Substitutions in a minibinder against an archaeal DNA-binding protein

An exposed phenylalanine on a target helix, with glutamine and histidine nearby, marks this site on an archaeal DNA-binding protein. The binder is a helical minibinder of 63 residues. All structures and binding effects here are computed from modelled interfaces, and none is measured.

Target sequence: MREIVQEWVDKGNSDFIAAKTLASKEGLENQTGFHCQQAIEKWLKAYLIKQGEEIRKIHDLTALVIDCEKYDSAFQELEPLVEGITDFAVEFRYPGGNATPEEVQDALNKTNKVRDFLIPKIE

Starting binder sequence: SEEEFEAIKEYTREYVKKYGIFAAADDMLEVVSYYQDEDDYETFELAKNAYDEVLIETIAEEQ

Predicted structure:
Amino acid sequence: MREIVQEWVDKGNSDFIAAKTLASKEGLENQTGFHCQQAIEKWLKAYLIKQGEEIRKIHDLTALVIDCEKYDSAFQELEPLVEGITDFAVEFRYPGGNATPEEVQDALNKTNKVRDFLIPKIE
Amino acid sequence: SEEEFEAIKEYTREYVKKYGIFAAADDMLEVVSYYQDEDDYETFELAKNAYDEVLIETIAEEQ
């Protein structure tokens, strides 16, 4: 694995560990969801860099998944998993929008499924 | 830099003491979003990781 690809994988893994730790405290749902979005974004970018693409300055997970589909159509399975998680990077970065505990637990579950699908394709 | 990282952690610890963990966590999202919007990826990651360490330490101390 190229060093830069591993670096992005490691950053995504750190974000997911942080998400799970923050989830242990009630009231940090927005921050938990933000870290879920960050983990998936970094894992998707790691895959695209492995394919030879340049790093893009986008945070829309659906757009990143569609980019991955150009190389492997199986990525279509991720579209329903990442739908709505992008909102944590945009809508819930500010105190006015609050994720519910149910929304954040759903995000954690989906992030875990994305990891299980995606990491083997990078390694 | 390590100096910047420790400075952000100290700032965050003082913020938690003054305003509490929930206010500090919200401040984190605002501050890192600023660097993300500026395309300053290195500062974004540095600040985010510094905030994360302090928030996680604070949670562990409450346990």

Initially, binder helices 2 and 3 surround the target's F34, with L29, V32, F44 and K48 against its ring. Each design is built on and compared with the baseline, the best binder so far.

The first design, Y41D, replaces a helix 3 tyrosine that rests against the target's W8. Binding-wise, the variant is predicted to be essentially unchanged, and it is not kept. The aspartate only grazes the target's K57, so the aromatic contact seems dispensable.

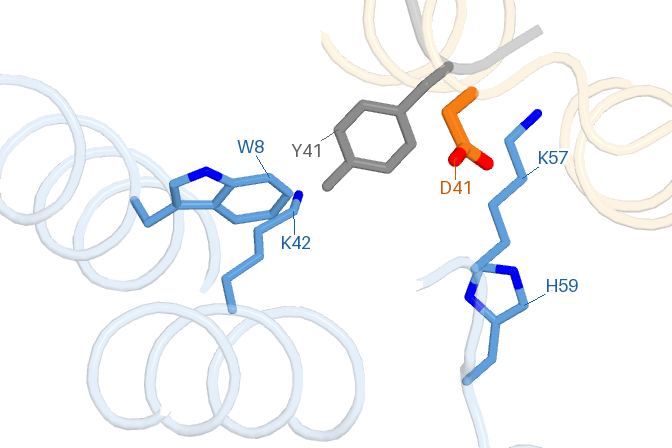
Y41D beside target W8, K42, K57 and H59, with the old side chain gray, the new one orange and target residues blue. Only one of the repeated predictions is pictured each time, with dashes for its possible hydrogen bonds; the description keeps to bonds found in a majority of the models.

The next design pairs D27A and Q36R in helix 2. D27 has no lasting target contact, while Q36 touches the target's H59 and hydrogen-bonds to its R93. This binder is predicted to outbind the baseline and replaces it. A27 remains out of contact, and R36 lies against target A89 and hydrogen-bonds to its backbone, despite the nearby positive charge of R93. Binder Y41 shifts from W8 to K57. Arginine's longer reach may help, but neither substitution is tested alone.

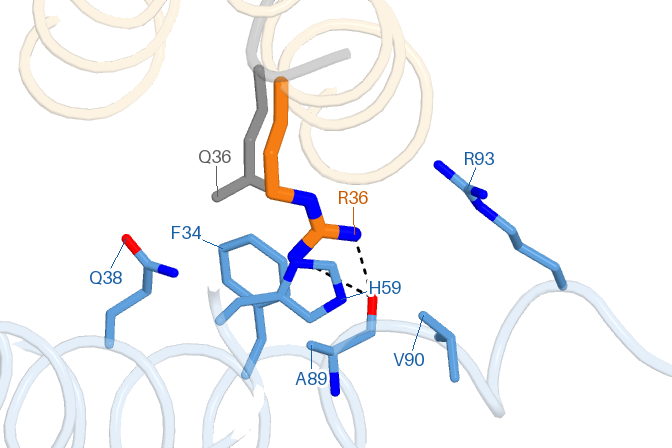
Q36R with target F34, Q38, H59, A89, V90 and R93.

A25G and L55N follow. Binder A25 touches the target's Q31 and hydrogen-bonds to it through the backbone, while L55, in helix 3, meets the target's L22. With both substitutions, the modelled binder appears to bind far less tightly, and the baseline stands. No reliable binding arrangement emerges. A polar amide is a poor partner for leucine, and glycine can loosen a helix, so either could be responsible.

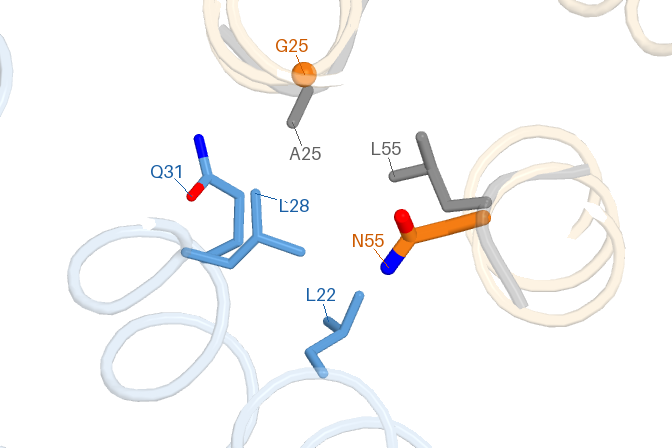
A25G and L55N laid onto the baseline's pose, near target L22, L28 and Q31.

Another design combines T12A, A25G and Y41D. T12, in helix 1, is off the interface, A25 meets target Q31, and Y41 touches target K57. Binding-wise, the variant is predicted to be improved, and all three substitutions are carried forward. G25 keeps the backbone hydrogen bond without the side-chain contact, D41 grazes K57, and A12 contacts no target residue. Glycine may let helix 2 settle closer, though the credit cannot be divided. Its tolerance here implicates L55N in the preceding loss.

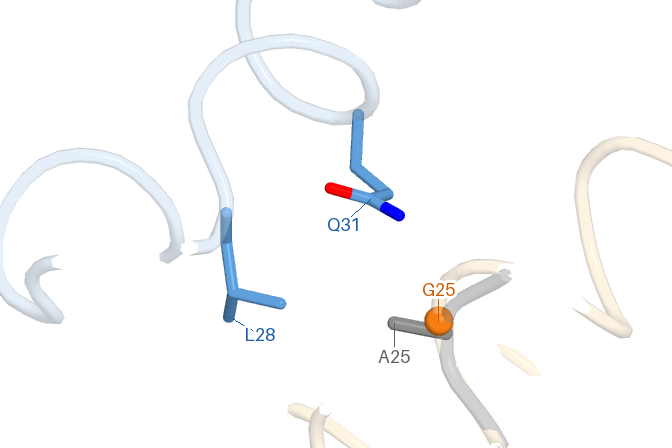
A25G with target L28 and Q31.

F22I alters a helix 2 residue lying against the target's K25, G27 and L28. The binder with F22I is predicted to outbind the baseline and takes its place. Isoleucine keeps the same partners, and binder I59 gains contact with target T21. A smaller, branched hydrophobic side chain probably fits this loop better than a rigid ring.

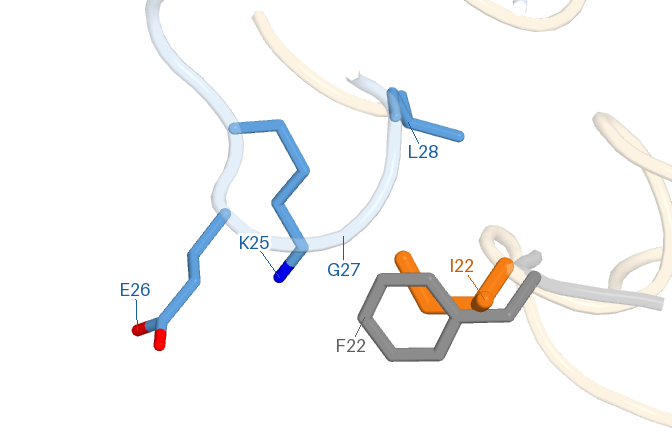
F22I with target K25, E26, G27 and L28.

Y19H changes a helix 1 residue outside the interface, and the accompanying S33G removes a helix 2 serine touching the target's R93. With the pair, the modelled binder appears to bind about as tightly, and neither is adopted. H19 stays clear of the target, and G33 only brushes R93, suggesting that the serine adds little.

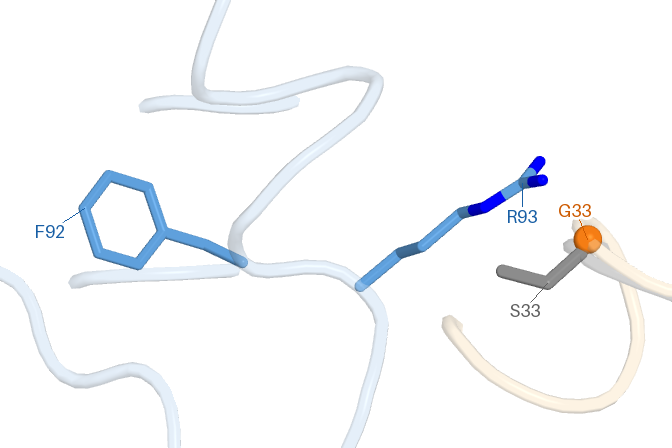
S33G with target F92 and R93.

V16I and Y19H both affect helix 1 positions without a persistent target contact. Binding-wise, this variant is predicted to be about unchanged, so the baseline stays. Neither new side chain engages the target, which probably explains the indifference.

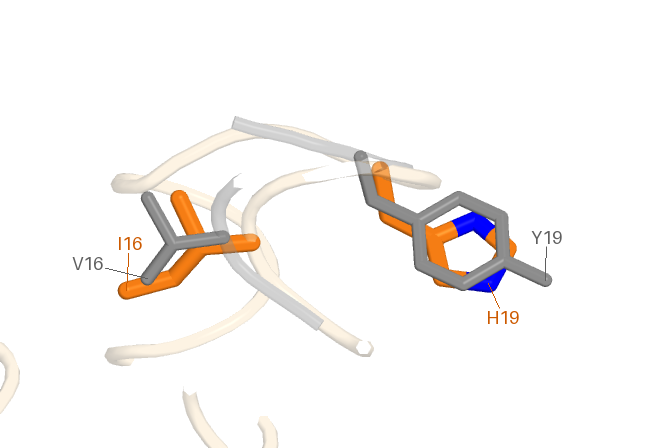
V16I and Y19H, with no target residue close enough to draw.

S33G alone then removes the serine beside target R93. The binder with S33G roughly matches the baseline in the prediction and is set aside. Glycine again makes only glancing contact, supporting a minor role for this side chain.

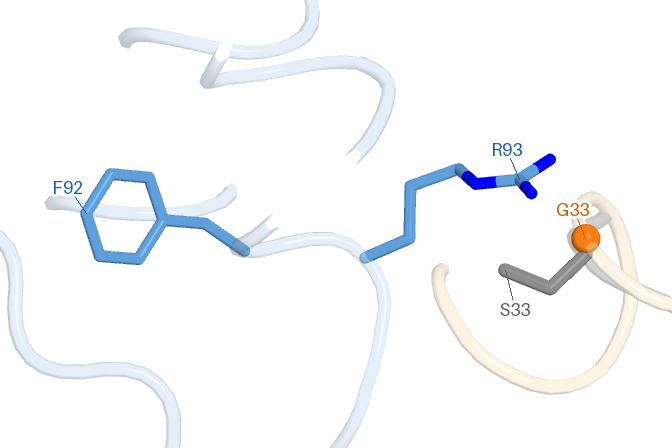
S33G beside target F92 and R93.

D26E and E45K change two acidic residues. D26, in helix 2, hydrogen-bonds to the target's Q31, while E45, in helix 3, forms a salt bridge with its K42 and sits near its D15. With these, the modelled binder appears to bind much less tightly, and both are dropped. E26 hardly reaches Q31, K45 finds no stable partner, and binder M28 and I22 lose Q31 and K25, respectively. The extra methylene probably misplaces one carboxylate, while the charge reversal turns attraction to K42 into likely repulsion. Their separate costs are unknown.

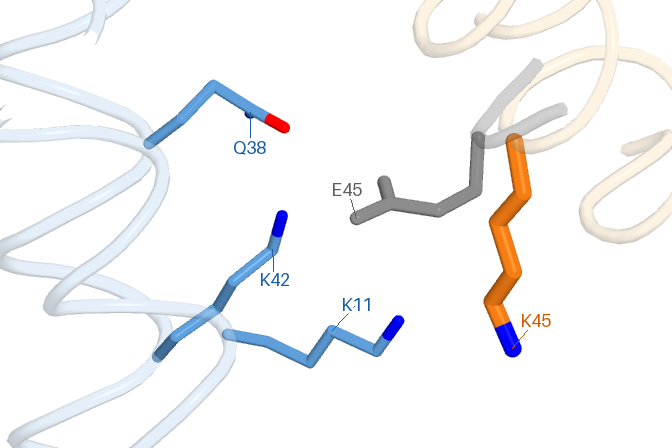
E45K with target K11, Q38 and K42.

L55K and I56K replace the helix 3 residues covering the target's L22 (from L55) and A18 and T21 (from I56). Binding-wise, the variant is predicted to be severely impaired and is discarded. The model cannot place it with confidence. Burying charged amines against this largely nonpolar patch is probably costly.

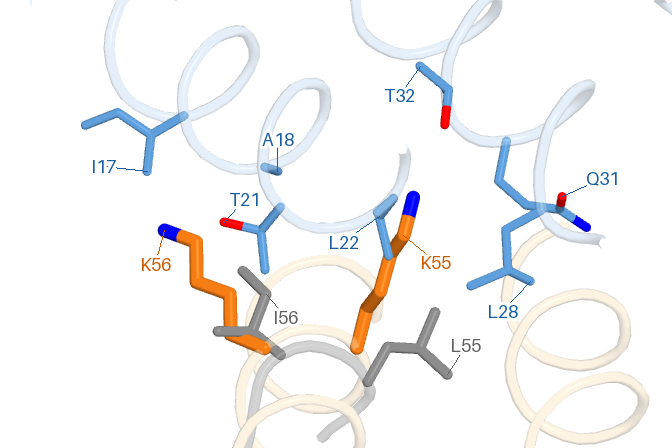
L55K and I56K laid onto the baseline's pose, near target A18, T21, L22 and L28.

F44Y, E45S and D52S all lie in helix 3. F44 contacts the target's F34 and Q38, E45 pairs with its K42, and D52 both touches and hydrogen-bonds to its H35. This binder is predicted to underperform the baseline by a wide margin and is not retained. Y44 hydrogen-bonds to Q38 but loses the contact with F34, S45 loses the salt bridge, and S52 keeps only the hydrogen bond to H35. The new polar contact seemingly cannot repay the lost packing and charge pairing, although no single substitution can be blamed.

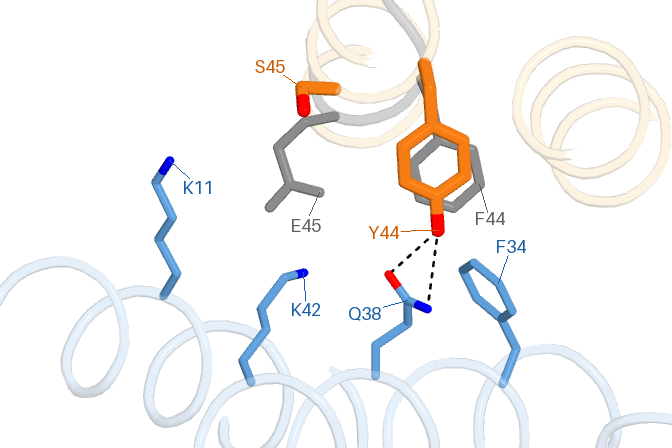
F44Y and E45S with target K11, F34, Q38 and K42.

E4A, Y19H and S33G combine two helix 1 positions away from the target with the serine beside its R93. With all three, the modelled binder appears to bind about as tightly, and the baseline is unchanged. A4 and H19 have no target partners, and G33 skims R93, so little of consequence seems to be altered.

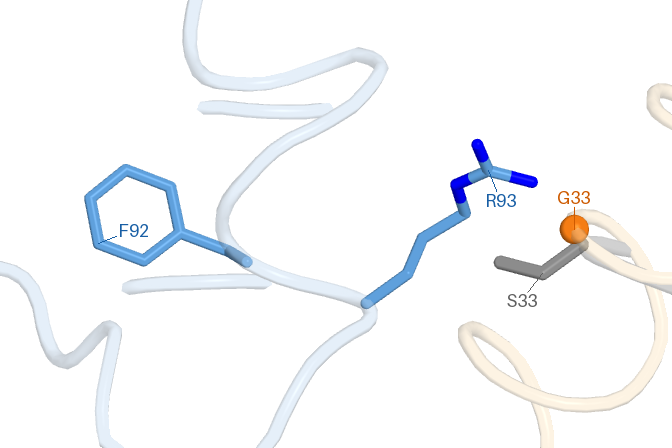
S33G next to target F92 and R93.

L55D, I59V and E62D modify the far end of helix 3. L55 meets the target's L22, I59 meets its T21, L22 and K25, and E62 forms a salt bridge with that lysine. Binding-wise, the variant is predicted to be greatly impaired, and it is abandoned. No dependable pose is found. Shorter side chains at 59 and 62 may fall short of their partners. Moreover, asparagine, lysine and aspartate at 55 all accompany large losses, suggesting a need for hydrophobicity there, though none is tested alone.

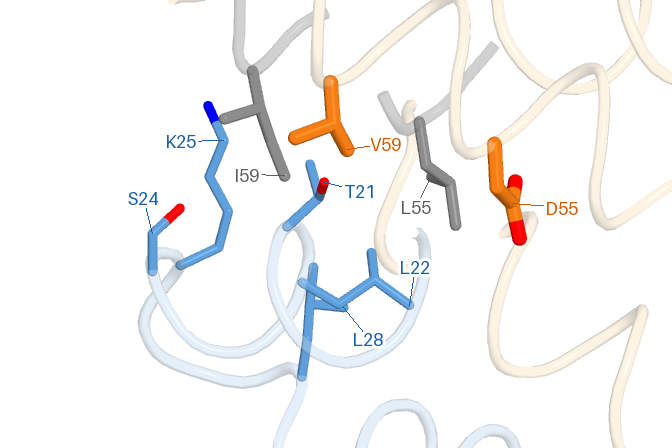
L55D and I59V with target T21, L22, S24, K25 and L28.

G25A and S33G alter the glycine whose backbone bonds to target Q31 and the serine touching target R93. The binder with this pair is predicted to underperform the baseline and is not kept. A25 retains the hydrogen bond and regains side-chain contact with Q31, but G33 leaves R93, and binder I22 loses target K25, G27 and L28. Because S33G alone is neutral, G25A is the likelier cause. Its methyl group may prop helix 2 away from the loop.

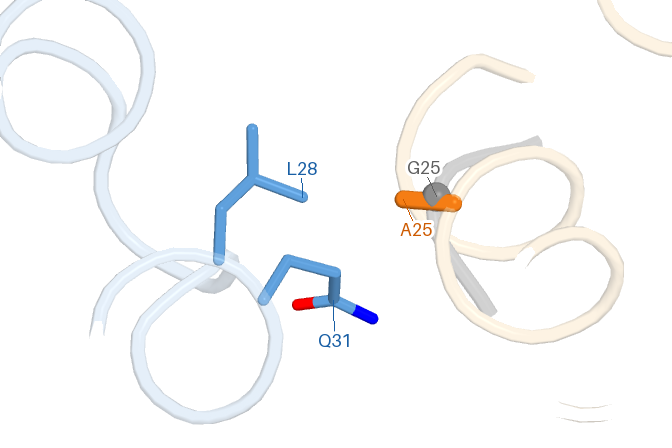
G25A with target L28 and Q31.

E4A alone removes a helix 1 charge that has no regular target partner. With E4A, the modelled binder appears to bind just about as tightly, and the baseline holds. The alanine likewise stays off the interface, consistent with the lack of effect.

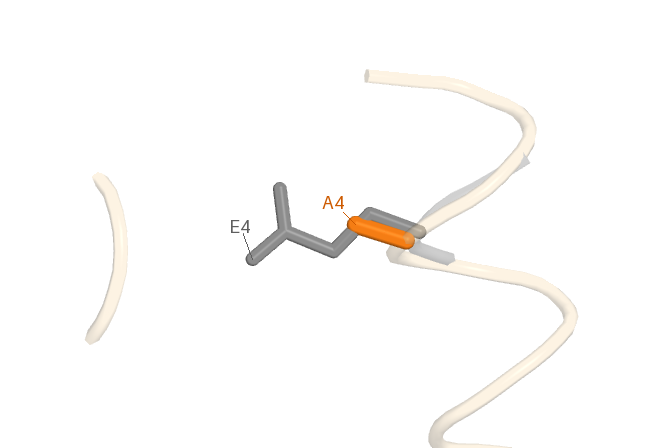
E4A, with no target residue near enough to draw.

L29A, S33N and E62R come next. L29, in helix 2, nestles among the target's N30, Q31, F34 and F92, while S33 touches its R93 and E62 pairs with its K25. Binding-wise, the variant is predicted to be strongly impaired and is rejected. A29 keeps only F92, N33 still touches R93, and R62 forfeits the salt bridge. Binder V32 also loses F34, and M28 trades Q31 for F92. A central cavity and the reversed charge could each contribute.

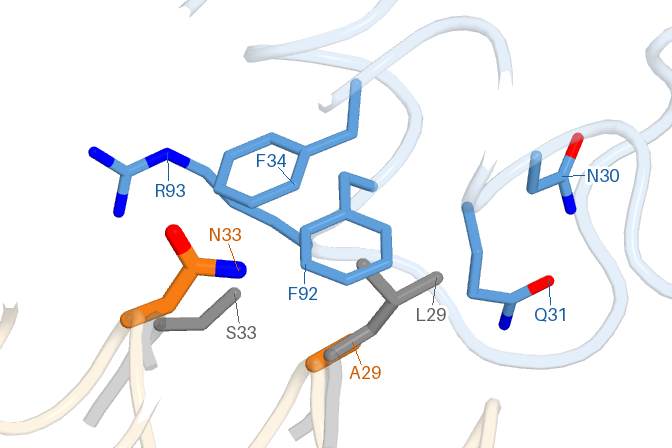
L29A and S33N with target N30, Q31, F34, F92 and R93.

E6Q neutralizes a helix 1 glutamate outside the interface. The binder with E6Q is predicted to roughly match the baseline and is not adopted. Glutamine also forms no lasting target contact, so this charge seems unimportant.

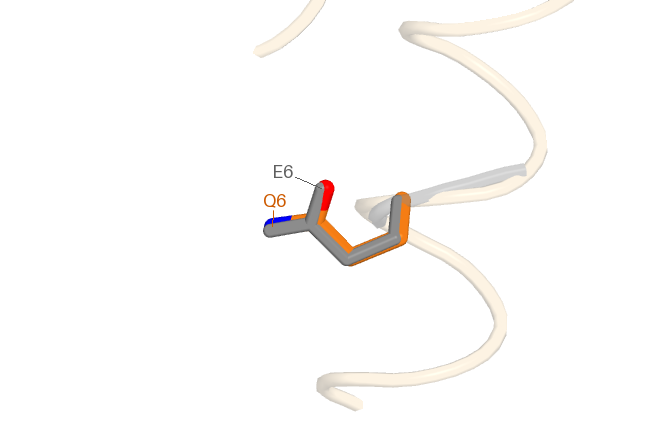
E6Q, with no target residue close enough to draw.

The best design overall carries T12A, F22I, A25G, D27A, Q36R and Y41D. It is predicted to bind far better than the starting binder, with a confidently modelled interface. In this model, binder R36 hydrogen-bonds to target H59 instead of A89, so its exact partner is uncertain.

Final binder sequence: SEEEFEAIKEYAREYVKKYGIIAAGDAMLEVVSYYRDEDDDETFELAKNAYDEVLIETIAEEQ

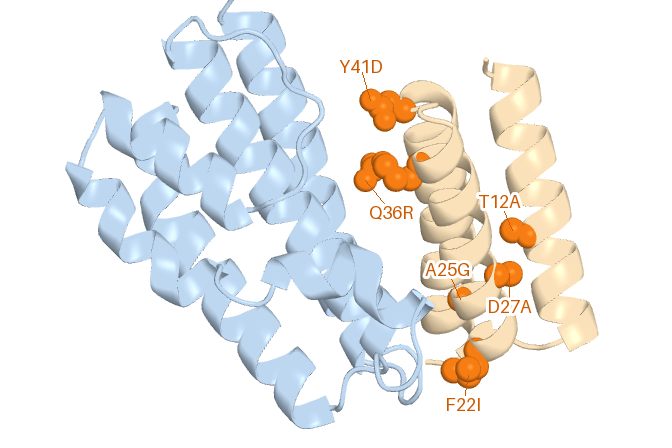
The final complex, with the target pale blue, the binder pale orange and side chains that differ from the start as orange spheres.

The predictions favor hydrophobic binder residues over two target patches: L29, V32 and F44 around F34, and L55, I56 and I59 across A18, T21 and L22. Near the target's loop and Q31, they favor isoleucine over phenylalanine at binder position 22, probably glycine at 25, and a short hydrogen-bonding aspartate at 26. Binder D37, D39, E45 and E62 complement target R93, K57, K42 and K25, respectively, while binder K48 pairs with target D15 and binder D52 engages target H35. Position 33 and the tested helix 1 positions appear permissive. Although the evidence comes from combined substitutions, the predictions argue against polar or charged residues at 55 and 56, a small side chain at 29, and loss of the acids at 45 and 62.